Reading a helical binder against CheX, one change at a time

How does a small protein hold a surface that is greasy and acidic at once? The target here is the chemotaxis protein CheX from Timonella senegalensis, part of the machinery bacteria use to steer. The chosen site mixes leucines, methionines and alanines with aspartates and glutamates. A binder has to cover the nonpolar patches without leaving the acids unpartnered. Every structure and every outcome below is computed, not measured in a laboratory, so whether any of these proteins really binds is unknown.

The target sequence: MNTLNIEVSKDQILGIVQEVFAAMLDMGETLIFEATKPTDPVDSLHAWVDMKLSLAEGPLTARAILCTSEETAQTITRTLLMTGEDEDVSFADLADAFGEIANMVGGNVKSLVQAPSELSMPVVSKEKDMSHEWLFLQDLHLVWRSQPLSVSLWVQPTTN

The starting binder, 64 residues long: MRREALHTAASIYMTYRGDPAAGRELWDRVVEQLSSPDPEERELAELVYAQLVYVFEVREAERR

Predicted starting complex, target first:
């Protein structure tokens, strides 16, 4: 088994996340940065998308996973749906909004690969769905408005 | 409506990232729909406009 990889650098992922957050959440400002002292989020929530890639070496599935606290995901959701601080955030709204961020990040990562590809619908869950076949490529630990958030990238051979 | 507006805004932004001219055309339609006689089209357009105005009206102007 040689390298299962896509050629996407940490700096490229950082730039993608900074642009998505500035455009969608932060009114043109850059308010998300690489963490100097990474911490794990409390009560983690995960949002991921899969990219089925048709590479010359054969089909490959890449997964981009965003992870942050449920509280931070609720803040993302209220911001994207333009709701008040005292409005309840349903899980359906949260999955839709946090999932949309994962879709945008994953879509931009997919574009860097420059291969024929399909992007899955986003999945939002408190637990990761990771079999032993997923190979870790990298992660990026970020801070958004003083809150931890991470992006990780994984690959496996495409299966049916 | 708000979830529909989010998905529309995300789609326009992703189109803009891949093809700025195509994204600009979609944005111009949103701006036109702010004056639509159909109140549902106006409401959706208003939400999409609010989501992306900093991308298309502020950030692009600053790049010049």
């Amino acid at each position: 088994m040689n390298t299962l990889n896509i050629e996407v650098s940490k700096d490229q992922i950082l730039g993608i996340v900074q642009e998505v957050f500035a455009a969608m959440l932060d009114m043109g400002e850059t308010l998300i940065f690489e963490a100097t002292k990474p911490t794990d989020p409390v009560d983690s929530l995960h949002a991921w998308v899969d990219m089925k890639l048709s590479l010359a070496e054969g089909p490959l599935t890449a997964r981009a996973i965003l992870c942050t606290s449920e509280e931070t995901a609720q803040t993302i959701t209220r911001t994207l749906l333009m709701t008040g601080e005292d409005e309840d955030v349903s899980f359906a709204d949260l999955a839709d909004a946090f999932g949309e961020i994962a879709n945008m990040v994953g879509g931009n990562v997919k574009s860097l690969v420059q291969a024929p590809s399909e992007l899955s619908m986003p999945v939002v869950s408190k637990e990761k769905d990771m079999s032993h076949e997923w190979l870790f490529l990298q992660d990026l630990h970020l801070v958004w408005r003083s809150q931890p958030l991470s992006v990780s990238l994984w690959v496996q051979p495409t299966t049916n | 409506m708000r979830r529909e507006a989010l998905h529309t805004a995300a789609s326009i932004y992703m189109t803009y990232r891949g093809d700025p001219a195509a994204g600009r055309e979609l944005w111009d339609r949103v701006v036109e729909q702010l004056s639509s006689p159909d109140p549902e089209e106006r409401e959706l357009a208003e939400l999409v406009y609010a989501q992306l105005v900093y991308v298309f009206e502020v950030r692009e102007a600053e790049r010049r």

The starting binder meets the target with two of its helices. On helix 1, binder residues R2 and R3 sit near target L81 and pair with the acids E87, D93 and D96. Further along, L6 covers L80, L81 and A97, H7 hydrogen-bonds to D96 and E100, A10 rests on E100 and M104, M14 reaches M104, G107 and N108, and R17 pairs with E19. On helix 3, Q51 lies between M24 and M82, with A50, Y54 and V55 close by. This is the first working design, and each mutant is compared with the working design of its moment.

Real talk: is R3N bad news for binding? In the working design, binder R3 lies over target L81, A92, D93 and D96 and forms salt bridges with both acids.
Prediction: No, good news: binding is expected to rise, and N3 joins the working design. N3 still touches L81 and hydrogen-bonds to D93 and D96. A likely reading is that a smaller polar side chain can serve both acids without a full charge, though the contacts alone don't show why it does better.

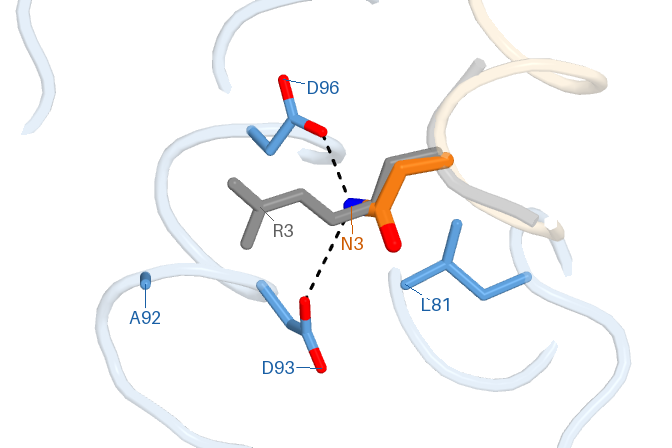
R3N beside target residues L81, A92, D93 and D96, with the old side chain gray, the new one orange and the target's residues blue. Here and below, any dashes link polar atoms that lie close in one sampled model; some don't hold up in repeat predictions, and the text doesn't count them.

Would R2L likely compromise the hold of the binder on the target? Binder R2, near the start of helix 1, rests against L81 and T83 and forms a salt bridge with E87.
Prediction: Yes, severely; the working design stays as it is. The model finds no trustworthy placement for this mutant, so there are no new contacts to read. The probable cause is charge: leucine is nonpolar and cannot pair with E87.

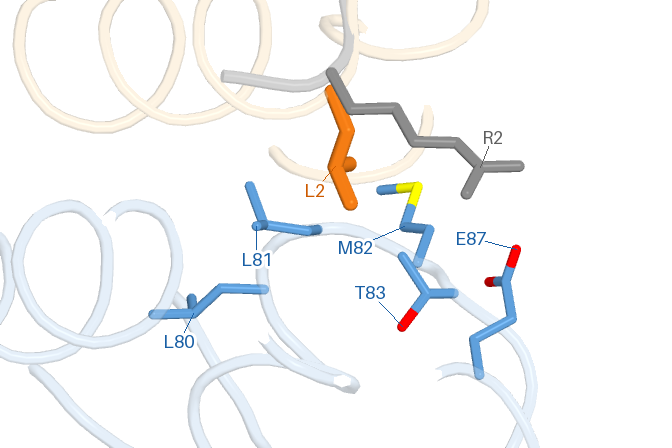
R2L laid onto the earlier design's pose, near target residues L80, L81, M82, T83 and E87.

For a report, a short answer please: what is the expected effect of R2G + L6W + Y54W on binding? R2 has the contacts just described, L6 covers L80, L81, A97 and E100, and Y54 on helix 3 leans on M27.
Prediction: Expected to diminish binding greatly, so the working design is kept. Again the mutant has no dependable pose. Three changes arrive together and none can be singled out, but glycine has no side chain with which to replace arginine's charge, which may be part of the trouble.

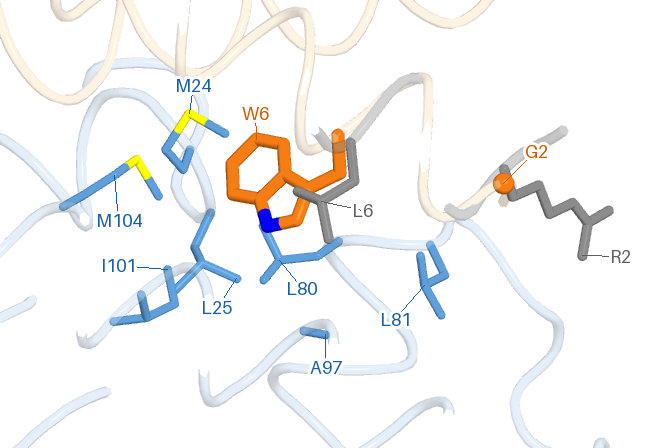
R2G and L6W laid onto the earlier design's pose, near target residues M24, L25, L80, L81, A97, I101 and M104.

Does R2L + N3H + R17W weaken binding? R2 pairs with E87, N3 hydrogen-bonds to D93 and D96, and R17, further down helix 1, forms a salt bridge with E19.
Prediction: Yes, by a wide margin, and the working design does not change. This time the contacts can be read. L2 keeps only L81, while H3 still hydrogen-bonds to both aspartates and lies against them. W17 covers I16, E19 and N108 and hydrogen-bonds to S111. Elsewhere, H7 loses its packing against E100, and M14 trades G107 and N108 for N103. The three changes can't be separated, but two salt bridges to acids disappear, and the new contacts seem not to make up for them.

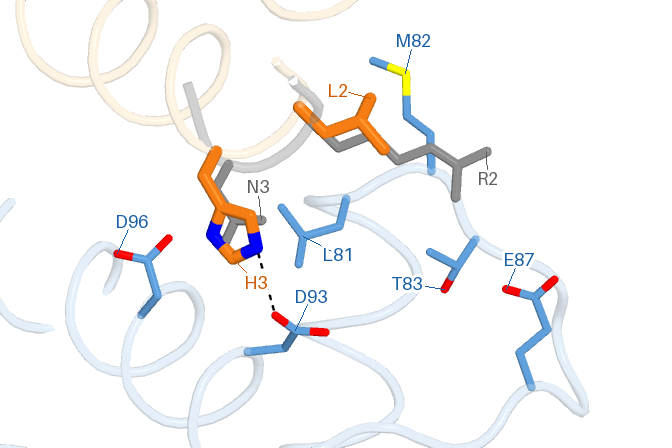
R2L and N3H near target residues L81, M82, T83, E87, D93 and D96.

Real talk: is Q51E bad news for binding? Binder Q51, on helix 3, sits against M24 and M82, and its side chain hydrogen-bonds to the backbone of M24.
Prediction: Yes, binding is expected to suffer badly; the working design keeps Q51. No reliable pose emerges. Glutamate is close to glutamine in size but carries a negative charge, which is probably a poor match for a spot lined by two methionines.

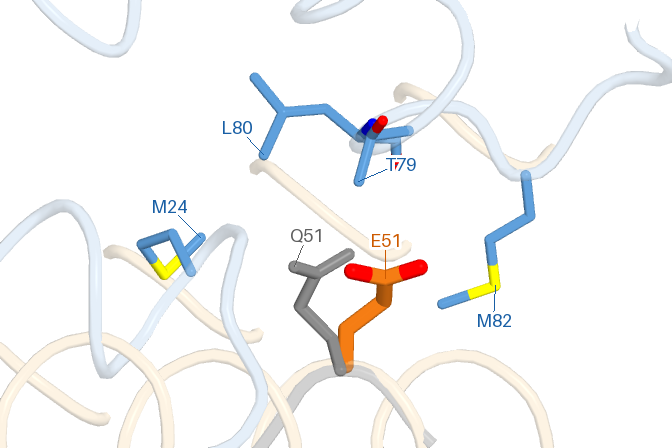
Q51E laid onto the earlier design's pose, near target residues M24, T79, L80 and M82.

Would H7K + A10I + Q51F likely compromise the binder's hold on the target? H7 hydrogen-bonds to D96 and E100, A10 rests on E100 and M104, and Q51 holds its place between the methionines.
Prediction: Yes, very likely and by a lot, so the working design stands. The mutant's placement is too uncertain to give contacts. No single change can be blamed, though isoleucine is bulkier than alanine and may crowd the tight spot at position 10.

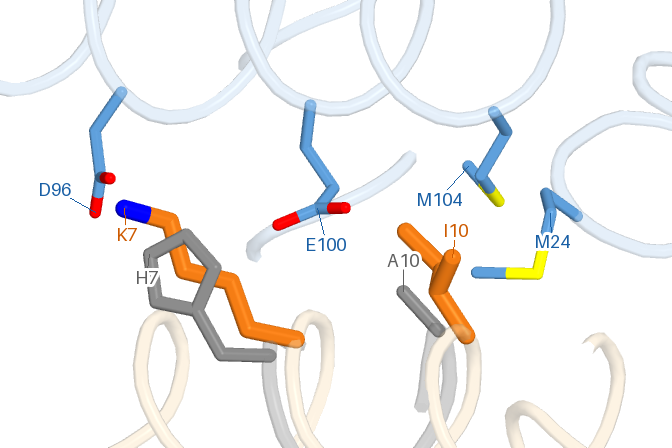
H7K and A10I laid onto the earlier design's pose, near target residues M24, D96, E100 and M104.

For a report, briefly: what is the expected effect of R17K on binding? R17 makes one main contact, a salt bridge with E19.
Prediction: Expected to have about no effect; the working design keeps R17. K17 forms the same salt bridge with E19. Both side chains are long and positively charged, which is probably what this position asks for.

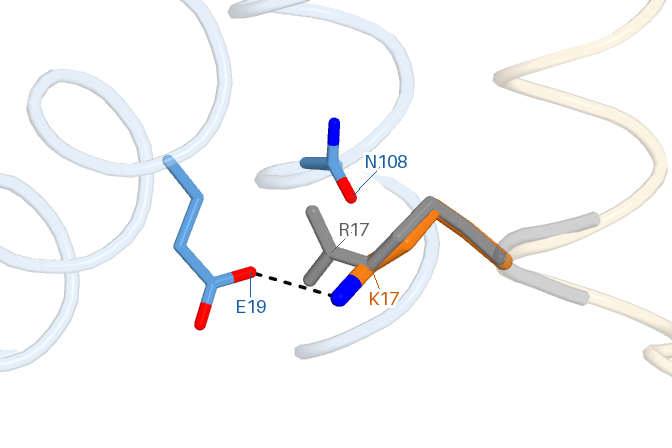
R17K near target residues E19 and N108.

Does A10R weaken binding? A10 is a small residue in the middle of helix 1, facing E100 and M104.
Prediction: Yes, drastically, and the working design is unchanged. The model can't place this mutant with confidence. An arginine might be expected to enjoy E100 as a neighbor, but its length and bulk probably don't fit where a single methyl group sat.

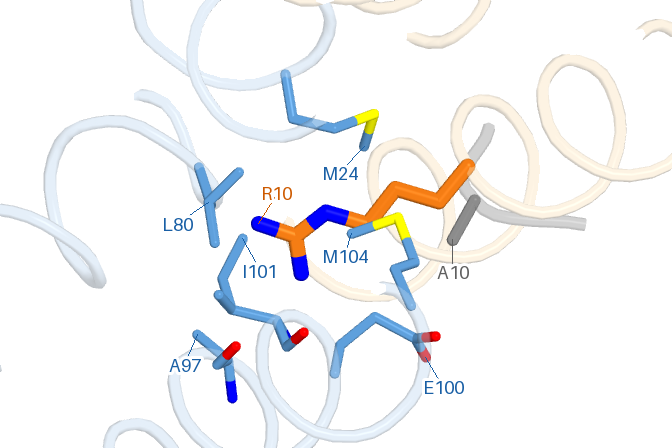
A10R laid onto the earlier design's pose, near target residues M24, L80, A97, E100, I101 and M104.

Real talk: is M14Y + R59F bad news for binding? M14 lies along M104, G107 and N108. R59, in a loop, has only faint contact with E19, A22, A23 and G28.
Prediction: Yes, binding is expected to drop sharply, so neither change is carried forward. Y14 hydrogen-bonds to the backbone of N103 and M104 and lies against both, but it gives up G107 and N108. F59 settles on G28. Meanwhile H7 loses its packing against E100, and A10 loses M104. Perhaps the bulkier tyrosine disturbs its neighbors on the helix, though the pair of changes leaves that open.

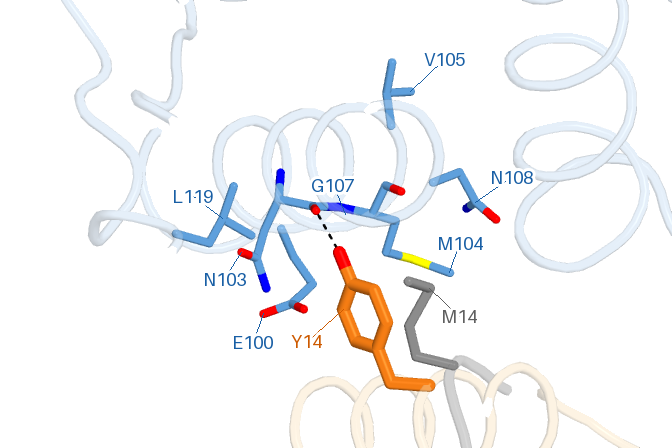
M14Y near target residues E100, N103, M104, V105, G107, N108 and L119.

Would L6Q likely compromise the binder's hold? L6 covers L80, L81, A97 and E100.
Prediction: Yes, to a large degree; the working design retains L6. The mutant has no pose worth reading. Glutamine is similar in size to leucine but polar, so it is probably out of place against two leucines and an alanine.

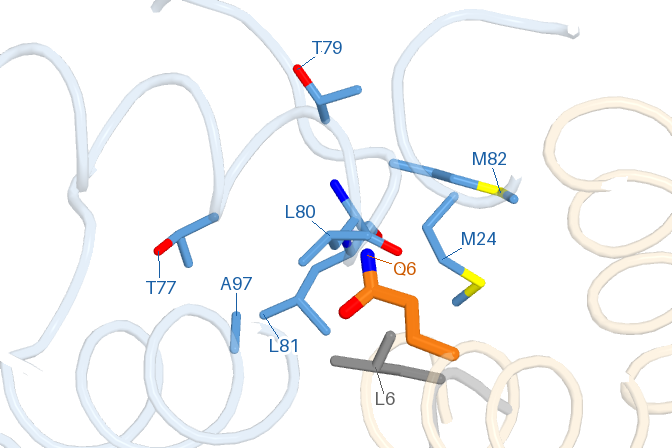
L6Q laid onto the earlier design's pose, near target residues M24, T77, T79, L80, L81, M82 and A97.

For a report, in short: what is the expected effect of H7R + R17M + Q51R on binding? H7 hydrogen-bonds to D96 and E100, R17 pairs with E19, and Q51 bonds to the backbone of M24 while touching M24 and M82.
Prediction: Expected to diminish binding, plainly though not drastically; the working design stays. R7 forms a salt bridge with D96 but no longer meets E100. M17 rests on N108 and leaves E19 without its partner. R51 keeps both methionines and hydrogen-bonds to the backbone of T79 and L80. Around them, Y13 gains V20, Y54 gains G28, and M14 swaps G107 and N108 for N103. The uncharged methionine at 17 may account for some of the loss, but the three changes are not separated.

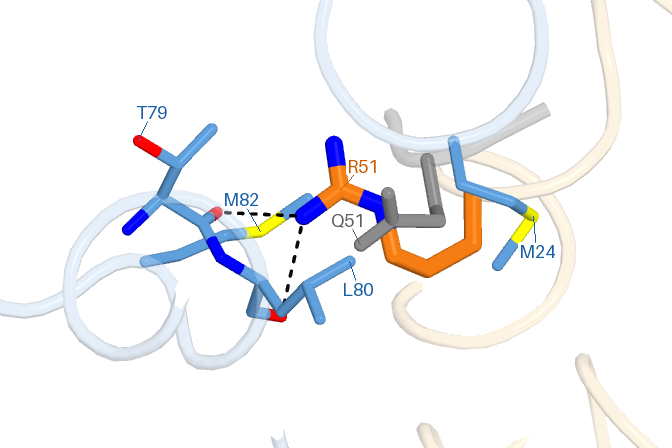
Q51R near target residues M24, T79, L80 and M82.

Does L6S + A50K weaken binding? L6 covers its leucine-rich patch, and A50 on helix 3 sits against M82.
Prediction: Yes, heavily, and the working design is kept. S6 reaches only L80, K50 has little more than a passing contact with M82, and H7 loses both its hydrogen bond to E100 and its packing there. Serine is small and polar, so it probably leaves much of the greasy patch uncovered, though lysine's share is unknown.

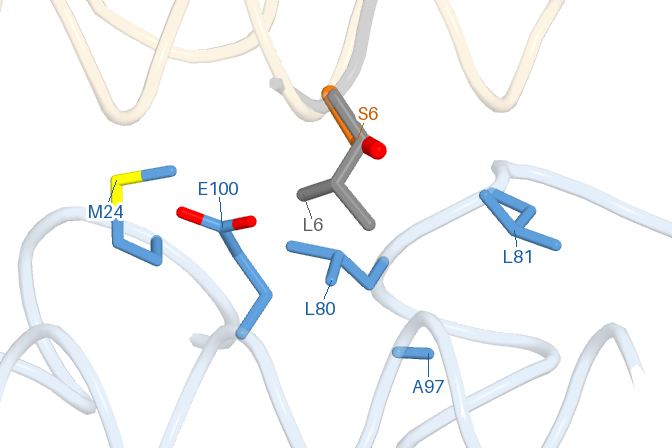
L6S near target residues M24, L80, L81, A97 and E100.

Real talk: is A10G bad news for binding? The change removes just one methyl group, the one A10 rests against E100 and M104.
Prediction: Yes, and the expected loss is large; A10 remains. G10 has only slight contact with E100 and M104, and the salt bridge between R17 and E19 is gone too. Glycine has no side chain to fill the space, which may be why so small a change costs so much.

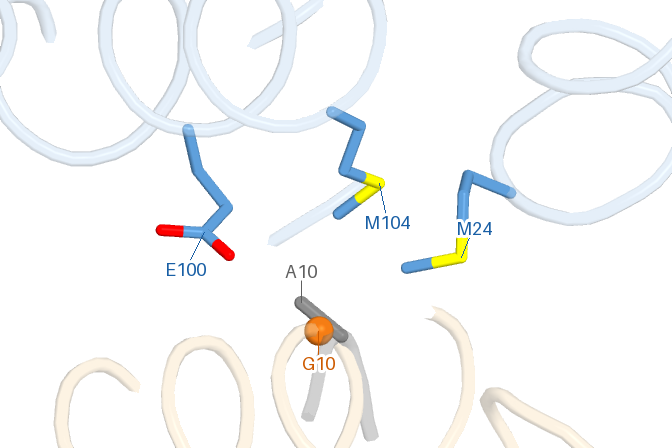
A10G near target residues M24, E100 and M104.

Would L6F + L26R + V53R likely compromise the binder's hold on the target? L6 has its usual contacts with L80, L81, A97 and E100. L26, on helix 2, and V53, on helix 3, have no steady contact with the target.
Prediction: Unlikely; the hold would probably tighten, and all three changes enter the working design. F6 keeps every contact of L6 and adds D96, while N3 loses its touch on L81. R26 and R53 still don't meet the target. The larger nonpolar ring at position 6 may help cover the patch, but the three changes were never tested apart.

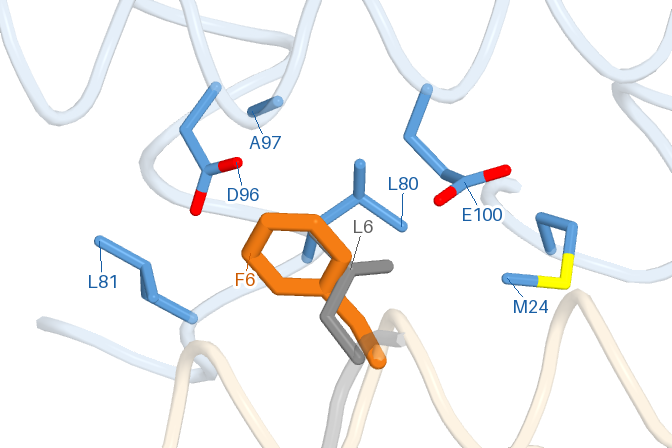
L6F near target residues M24, L80, L81, D96, A97 and E100.

For a report, a brief answer: what is the expected effect of E41R + Q51I + V55F on binding? E41 has no steady target contact, Q51 holds the backbone of M24 and touches M82, and V55 rests on A23.
Prediction: Expected to diminish binding strongly, so the working design does not move. The mutant has no firm pose. Phenylalanine is much larger than valine and might crowd A23, but nothing here isolates it.

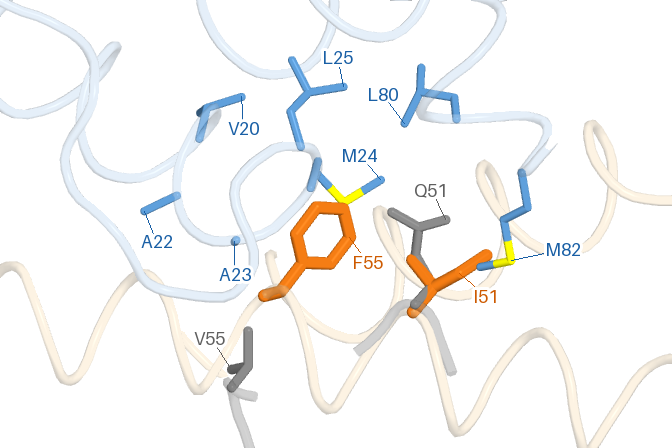
Q51I and V55F laid onto the earlier design's pose, near target residues V20, A22, A23, M24, L25, L80 and M82.

Does Q51I, on its own, weaken binding? The change gives up a side chain that can hydrogen-bond to the backbone of M24 and puts a nonpolar one beside M24 and M82.
Prediction: Yes, by a large amount; Q51 stays in the working design. No dependable placement appears. Since isoleucine should suit two methionines, the contacts don't explain a drop of this size.

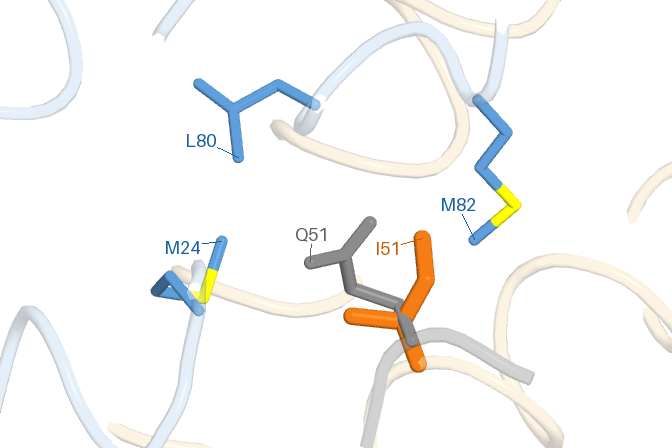
Q51I laid onto the earlier design's pose, near target residues M24, L80 and M82.

Real talk: is Q51I + R59P bad news for binding? Q51 has the contacts just described, and R59 only grazes E19, A22, A23 and G28 from its loop.
Prediction: No, good news: binding is expected to improve, and both changes are carried forward. I51 lies against M24 and M82 without the old hydrogen bond, and P59 has no steady target contact. Nonpolar against nonpolar is a sensible match at 51, yet the contacts don't show why the result depends on the company of P59, and R59P was not tried alone.

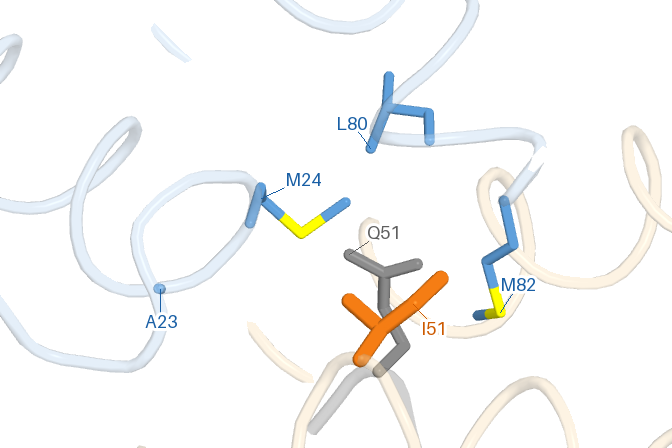
Q51I near target residues A23, M24, L80 and M82.

That last mutant is the best design overall, predicted to bind far better than the starting one. It carries R3N + L6F + L26R + V53R + Q51I + R59P.

The final binder: MRNEAFHTAASIYMTYRGDPAAGRERWDRVVEQLSSPDPEERELAELVYAILRYVFEVPEAERR

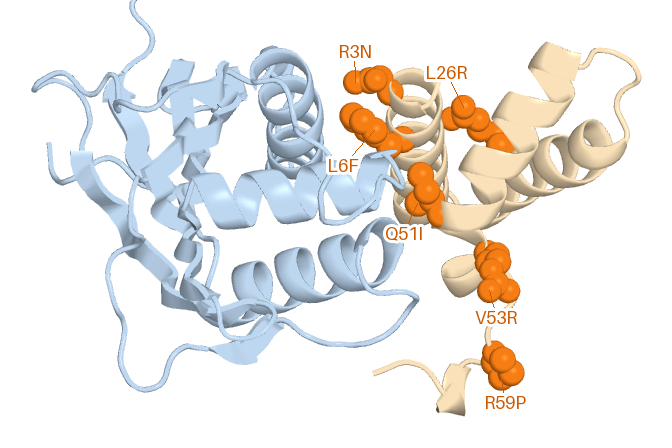
The whole final complex, with the target pale blue, the binder pale orange, and the side chains that differ from the start as orange spheres.

So what does this target want from a binder? The predictions favor a helix 1 that alternates between partnering acids and covering grease. Position 2 favors arginine: leucine alone fares far worse, and both mixtures that remove the arginine do too. Position 3 favors a small polar residue, with asparagine ahead of arginine beside D93 and D96. Position 6 wants a sizable nonpolar side chain against L80, L81 and A97. Leucine serves, phenylalanine appears in the better design, and polar glutamine is to be avoided. Position 10 wants alanine exactly, since both glycine and arginine are predicted to be costly. Position 17 wants a positive charge for E19, and arginine and lysine do equally well.

Other lessons are softer. H7, M14, A50, Y54 and V55 all hold useful contacts in the final design, and mixtures that replace them score no gains, but no change there was tested alone. Position 51, between M24 and M82, is the subtle one: glutamate is disfavored, and isoleucine is favored only together with proline at 59. The predictions therefore favor matching charge to acid and grease to grease, respecting the tight fit at position 10, and testing changes both alone and together.